Fitting a small helical binder around a methionine

A methionine in a loop of the target, a DUF4144 domain-containing protein from Thaumasiovibrio subtropicus, was the most distinctive residue of this site. Both interface helices of the starting design, a 69-residue minibinder, closed in on its flexible, greasy side chain. All the structures and binding effects described here were computed, and none was measured.

Target sequence: MIGTPQWPCILKLEGDDELLYLHDAQTFVDECKALMTTAGDRVIDSMGQSYSIDLNGEDTPILSPLKTVYTAYQLSQLIQAHEFSKAQVCLTKIQFAAVADAIAALAFSE

Starting binder sequence: SDEERFIRKFFNVLRSIRSKLDEGEYKRAINLVLRTIKVVKEKDYDFKDFLLYILYSILAEVIEEEANQ

Co-folded model of the target and the binder:
Amino acid sequence: MIGTPQWPCILKLEGDDELLYLHDAQTFVDECKALMTTAGDRVIDSMGQSYSIDLNGEDTPILSPLKTVYTAYQLSQLIQAHEFSKAQVCLTKIQFAAVADAIAALAFSE
Amino acid sequence: SDEERFIRKFFNVLRSIRSKLDEGEYKRAINLVLRTIKVVKEKDYDFKDFLLYILYSILAEVIEEEANQ
Repeated sequence: MIGTPQWPCILKLEGDDELLYLHDAQTFVDECKALMTTAGDRVIDSMGQSYSIDLNGEDTPILSPLKTVYTAYQLSQLIQAHEFSKAQVCLTKIQFAAVADAIAALAFSE
Repeated sequence: SDEERFIRKFFNVLRSIRSKLDEGEYKRAINLVLRTIKVVKEKDYDFKDFLLYILYSILAEVIEEEANQ
């Protein structure tokens, strides 16, 4: 495509702390087929170079380099957020709308 | 056409969402549904409301399944 990132890359989806690993260009193309991208989504390559994603053809994504270049520290922070988001999955399952519902669930589980 | 390609993409995304549900990746599936809703709302297709109906139905199912884990 237009941009030639240094693989592997990370796909950072706008509004989502979970990062996706992109082993190669084919993996990136496959991910673009499996999800709807938005204007705020970014690809970050092995050198920290960031790219915007253009789906002007929808099955043939185009990567355009941006001015932002991520440092190892910034990537470490992204990875920490990623790992934190994975740890919180179980907590979101245990959330009740009302106290009475939580008490009922506890009594039933006994 | 652009519409045909979009509809084909939409159903590929639905298969991806189903795959995530089958693997128990509920947060990922919810995020995929929400992203798809955002994109469909931005389109001005005649079939837009039908696609949104499907997506909201899937969203409700995923949230219910996550709550039952």

That methionine was the target's M36, and it lay against binder residues F6, K9 and V13 from helix 1 and T36 and V39 from helix 2. The binder's V13 and L32 rested on the target's L35, while K9 and S16 hydrogen-bonded to the backbone of the target's C32 and A34. Helix 2 also faced a more acidic surface, where R28 and N31 met the target's D16, and R35 paired with the target's D41.

A script chose the mutations. Each candidate was built on the best design so far, here called the template, and compared with it. Mutations always refer to the binder.

1. V40T put a hydroxyl in place of one methyl of a helix 2 valine that had no steady contact with the target. Binding after V40T was predicted to be stronger. The threonine made no lasting contact either, so the interface did not explain the gain. An effect on the binder's own helices was one possibility. V40T entered the template.

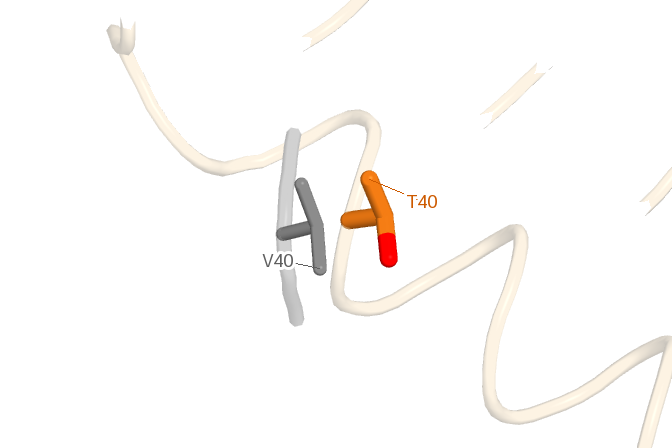
V40T, with no target residue near enough to draw; close-ups show the old side chain in gray, the new one in orange and any target residues in blue. Only one of the repeated predictions is pictured each time, with dashes for its possible hydrogen bonds; the text follows the consensus of the predictions, so the two can differ.

2. T36S removed a methyl group from the helix 2 threonine that leaned on the target's M36. The prediction for T36S was greatly impaired binding. The candidate could not be placed on the target with confidence, leaving no new contacts to examine. Serine keeps the hydroxyl but offers less nonpolar surface, which suggested that the methyl helped form a snug seat for the methionine. The template kept T36.

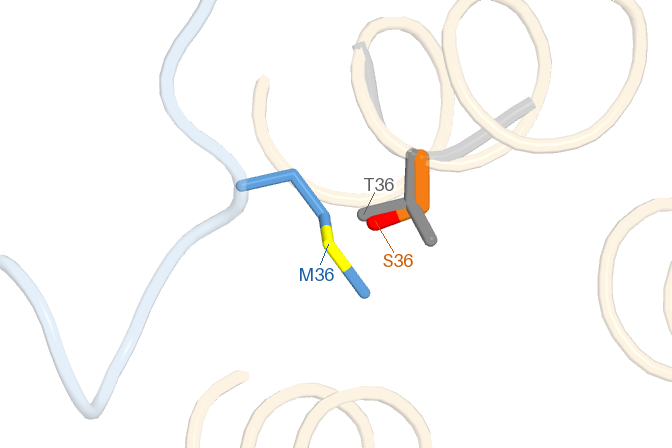
T36S overlaid on the template's pose, beside the target's M36.

3. R5E reversed the charge of a helix 1 arginine that only grazed the target's E58. Taken on its own, R5E appeared to disfavor binding heavily in the model. No reliable pose emerged. So light a contact could hardly account for that, but charges act at a distance, and a glutamate near the target's E58 and D59 may have turned attraction into repulsion. R5 stayed.

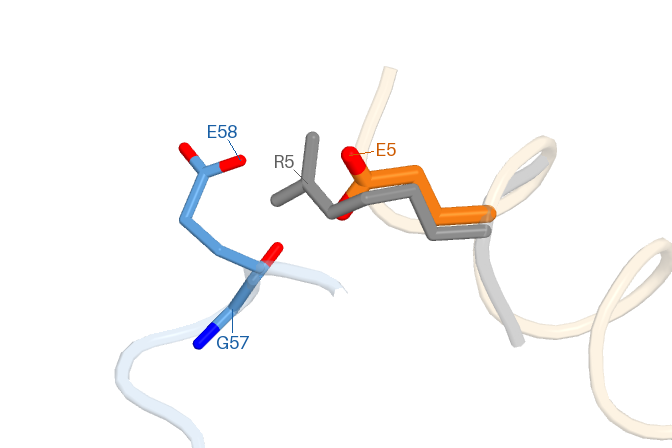
R5E near the target's G57 and E58.

4. R35S shortened a helix 2 arginine that lay against the target's L13, hydrogen-bonded to the backbone of E14 and M36, and formed a salt bridge with D41. R35S was flagged for a large predicted loss of affinity. Where this binder would sit became uncertain. Arginine's flat, charged tip can donate hydrogen bonds in several directions at once, and serine probably had neither the reach nor the charge to tie those parts of the target together. The mutation was dropped.

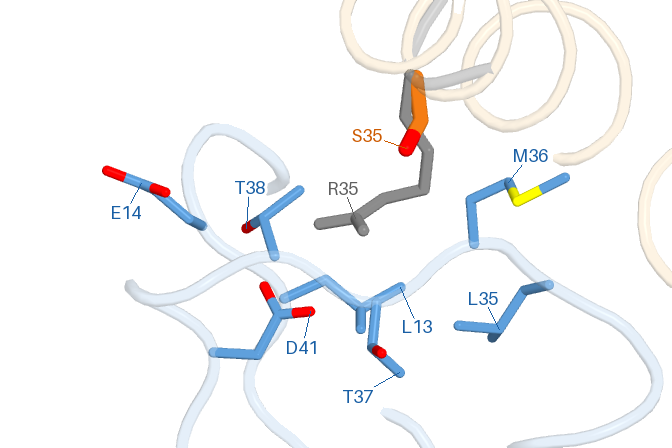
R35S superimposed on the template's pose, among the target's L13, E14, M36 and D41.

5. N31K placed a positive charge on helix 2, where the asparagine had touched and hydrogen-bonded to the target's D16. The binder with N31K was a weaker predicted hit than the template. Yet the lysine formed salt bridges with the target's D16 and E18 and lay along E18. Meanwhile the binder's R28 stopped resting on E18 and paired with the target's E31. The lysine may have competed with R28 for the same acidic patch, and exposed salt bridges often do little more than repay the cost of shedding water. N31 was retained.

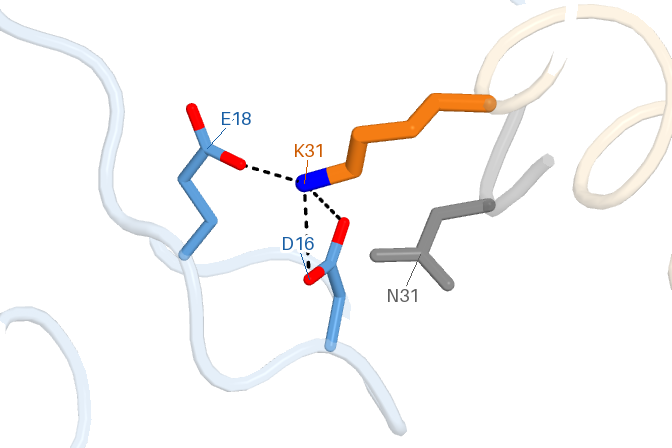
N31K with the target's D16 and E18.

6. Consider R5I, which put a branched hydrocarbon in place of the arginine that brushed the target's E58. Relative to the template, the computed affinity was lowered. The isoleucine only skimmed the target's G57. Together with R5E, this suggested a preference for positive charge here: removing it carried a cost, and reversing it carried a much larger one. The template again kept R5.

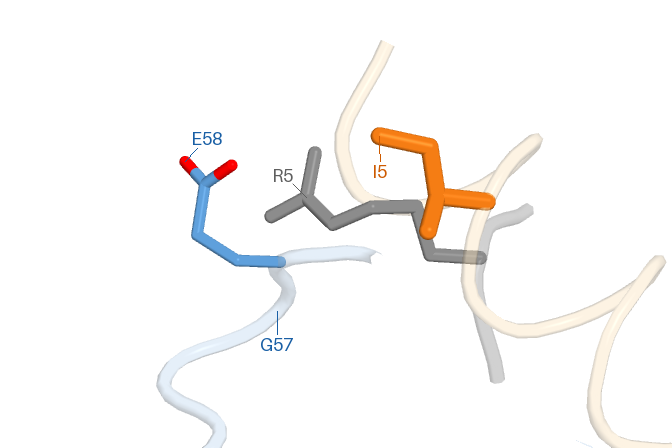
R5I next to the target's G57 and E58.

7. E25R reversed the charge of a glutamate in the binder loop leading into helix 2, a residue with no steady target contact. Binding after E25R was predicted to be much stronger. The arginine reached the target's E18 and formed a salt bridge. The swap probably helped twice, taking a negative charge away from an acidic surface and supplying a positive one. Unlike N31K, it did so from a position that had no contact to give up. E25R joined V40T in the template.

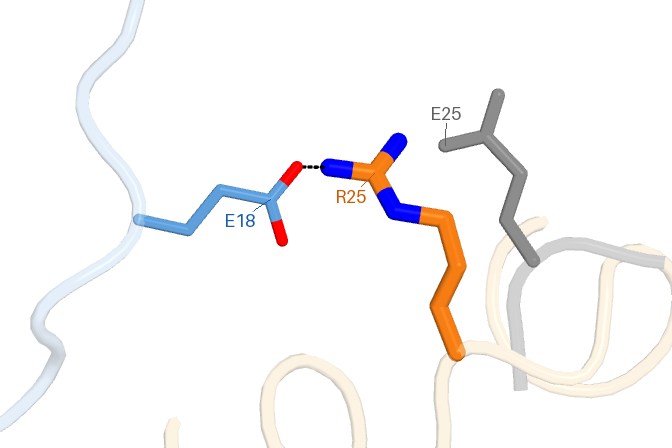
E25R and the target's E18.

8. R35D put a short acid in place of the arginine that touched the target's L13 and T38, bonded to the backbone of E14 and M36, and paired with D41. The modelled result for R35D was severely impaired binding. As with serine, no dependable pose was found. Aspartate cannot donate hydrogen bonds to backbone carbonyls through its charged side chain, and it would be expected to repel D41. R35 remained.

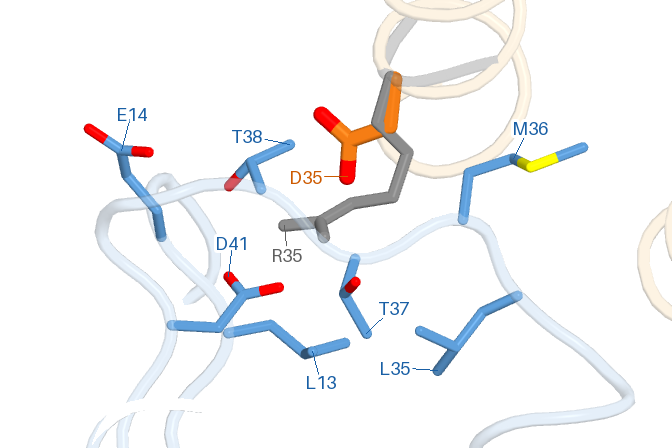
R35D laid over the template's pose, with the target's L13, E14, M36, T38 and D41.

9. N12I/S16N/K41G changed three positions. On helix 1, N12 had grazed the target's K33, and S16 had touched A34 and hydrogen-bonded to its backbone. K41, on helix 2, had no steady contact. Taken together, the mutations appeared to favor binding in the prediction. I12 settled onto the target's A34, N16 kept both kinds of contact that serine had made, and the binder's V13 now reached A34 too. G41 stayed clear of the target. A closer fit around the small alanine was a plausible reason, though this candidate alone could not divide the credit. All three mutations were carried forward.

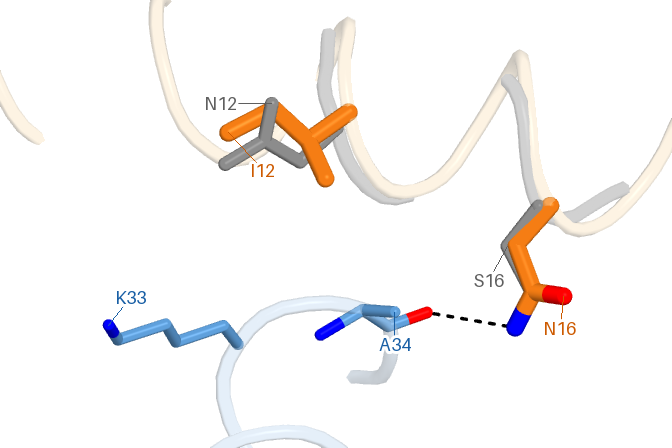
N12I and S16N beside the target's K33 and A34.

10. R5N/I12Y/R35Y replaced the arginine that skimmed the target's G57, the isoleucine on A34, and the arginine linking E14, M36 and D41. The combination was flagged for a steep drop in predicted affinity. It gave no trustworthy pose. Both arginines had already proved sensitive to single mutations, so losing them was a likely cause, and little could be learned about tyrosine at position 12. The template was unchanged.

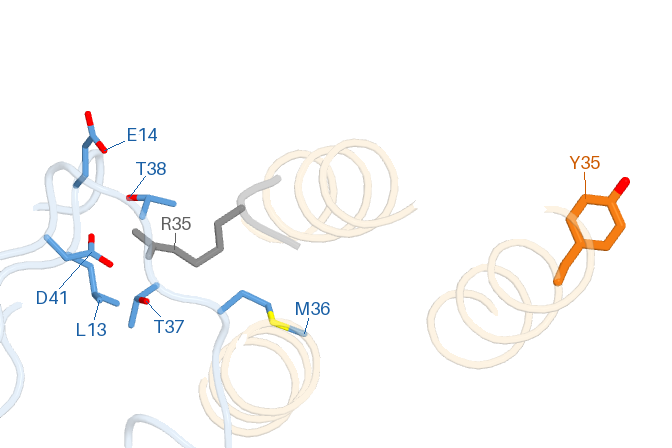
R35Y overlaid on the template's pose, near the target's L13, E14, M36 and D41.

11. V13Y put a large aromatic ring on helix 1, where valine had nestled against the target's A34, L35 and M36. The binder with V13Y was a far weaker predicted hit than the template. Tyrosine touched the same residues, but the binder's K9 lost its hydrogen bonds to the backbone of C32 and L35, along with its contact with M36. K9 paired with the target's D59 instead, and the binder's R35 gained a contact with M36. The ring was probably too bulky for this spot and disturbed its neighbor's grip. V13 was kept.

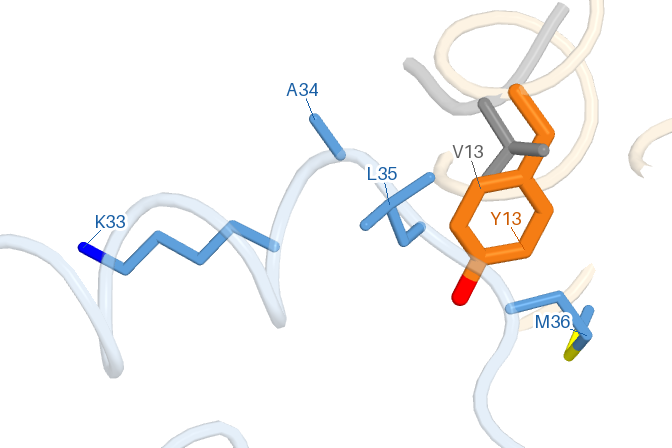
V13Y against the target's K33, A34, L35 and M36.

12. Consider R5Y/F6K/K9L, all on helix 1. R5 had brushed the target's G57, F6 had rested on M36, and K9 had lain across K33 and M36 while bonding to the backbone of C32 and L35. Relative to the template, the computed affinity was sharply lowered. The binder had no convincing placement. The mutations removed the charge at position 5, put a charge where a ring had covered the methionine, and left position 9 without a side-chain hydrogen-bond donor. Any of these could have contributed, and none was kept.

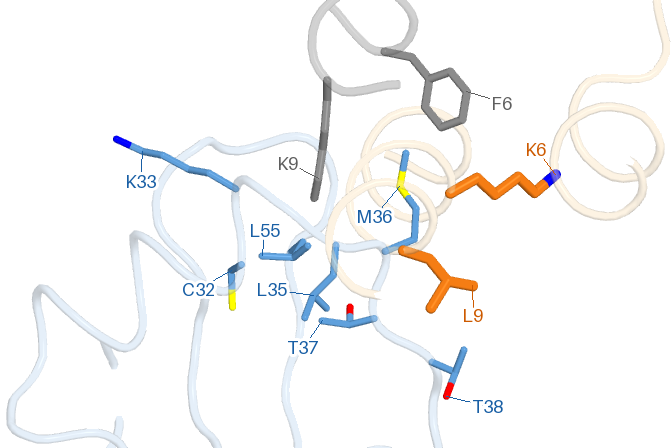
F6K and K9L superimposed on the template's pose, with the target's C32, K33, L35 and M36.

13. F11I/I12N/R35K changed a helix 1 phenylalanine with no steady target contact, the isoleucine on the target's A34, and the arginine held by D41 and the backbone of E14 and M36. Binding after these mutations was predicted to be weaker. I11 stayed out of the interface, while N12 touched A34 and bonded to the backbone of K33. K35 kept the D41 salt bridge, touched M36, T37 and T38, and hydrogen-bonded to T38, but it lacked arginine's backbone bonds and its contact with L13.

Elsewhere, the binder's L32 came off the target's L35, R28 lost its bond to the E18 backbone, N31 switched from the E14 backbone to D16, and R5 bonded to the G57 backbone. Lysine seemed a partial stand-in for arginine, although the loss could not be assigned to one mutation. The template stood.

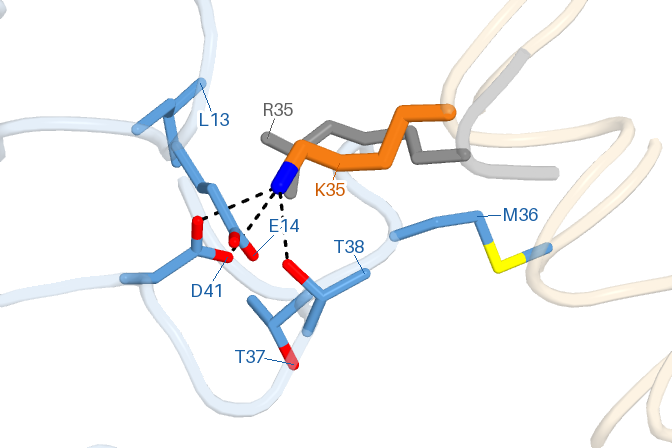
R35K among the target's L13, E14, M36, T37, T38 and D41.

14. N16S restored the original serine on helix 1, where asparagine had touched the target's A34 and bonded to its backbone. The prediction for N16S was impaired binding. Serine made the same contacts, but the binder's I12 no longer rested on A34. This isolated one part of candidate 9 and showed that asparagine was favored in this setting, perhaps because its longer reach let the hydrogen bond and the I12 contact coexist. N16 stayed.

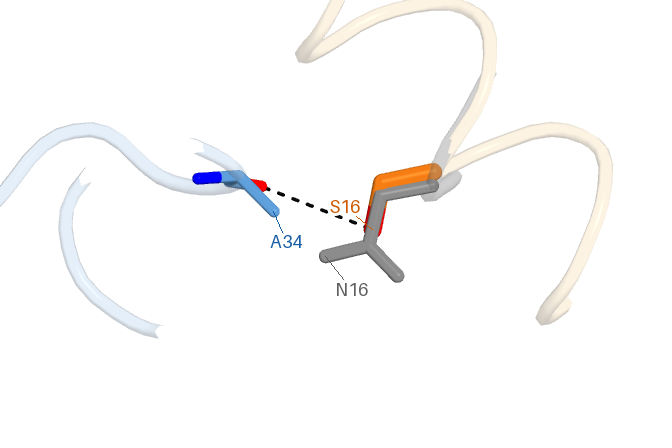
N16S at the target's A34.

15. L32I rearranged the branching of the helix 2 leucine that lay on the target's L35. Taken on its own, L32I appeared to disfavor binding strongly in the model. Isoleucine made no steady target contact, and the binder's V13 lost touch with A34 and M36. The two side chains are about equally greasy, so shape was the likely issue. Isoleucine branches nearer the backbone and apparently could not fill the same space. L32 was retained.

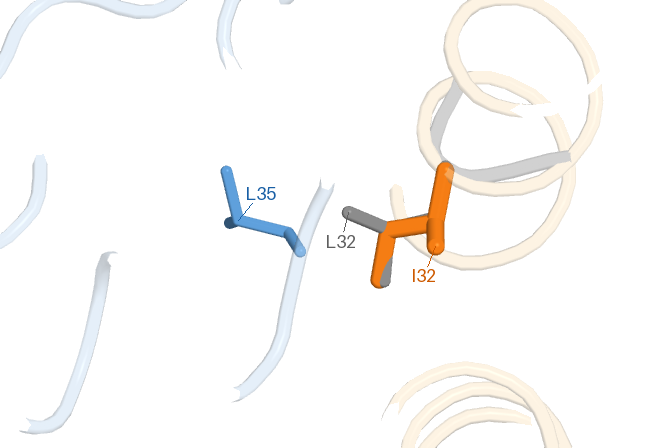
L32I and the target's L35.

16. L32P replaced that same leucine, the partner of the target's L35, with proline. L32P was flagged for a major loss of predicted affinity. No pose could be assigned with confidence. Like isoleucine, proline probably failed to reach L35, and its lack of a backbone NH could also have bent or frayed helix 2. The mutation was discarded.

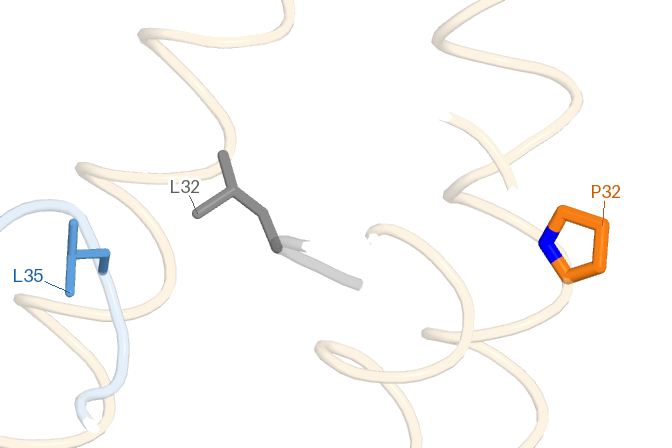
L32P laid over the template's pose, beside the target's L35.

The best design overall was candidate 9, which carried N12I/S16N/E25R/V40T/K41G. It was predicted to bind far better than the starting design, with a confidently modelled interface.

Final binder sequence: SDEERFIRKFFIVLRNIRSKLDEGRYKRAINLVLRTIKVTGEKDYDFKDFLLYILYSILAEVIEEEANQ

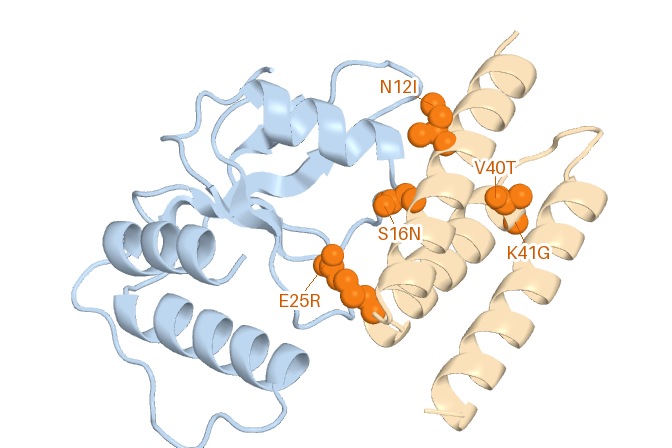
The final complex, with the target in pale blue, the binder in pale orange and the side chains that differ from the start as orange spheres.

The predictions favored a closely fitted, mostly nonpolar surface over the target's A34, L35 and M36. On the binder, that meant a compact valine at 13, leucine at 32 and threonine at 36. F6, I12 and V39 completed the surface, though none was tested alone. Along its edge, asparagine was preferred to serine at 16, and K9 held the target's backbone at C32 and L35.

Around that core, the predictions favored well-placed positive charge: arginine at 35 to join D41 with the backbone of E14 and M36, arginine at 25 to reach E18, and arginine at 5 near the E58 loop. R28, never mutated, paired with D16, and neutral asparagine did better than lysine at neighboring position 31. The changes to avoid were acids at 5, 25 or 35, loss of the arginine at 5 or 35, a bulky ring at 13, a trimmed side chain at 36, and isoleucine or proline at 32.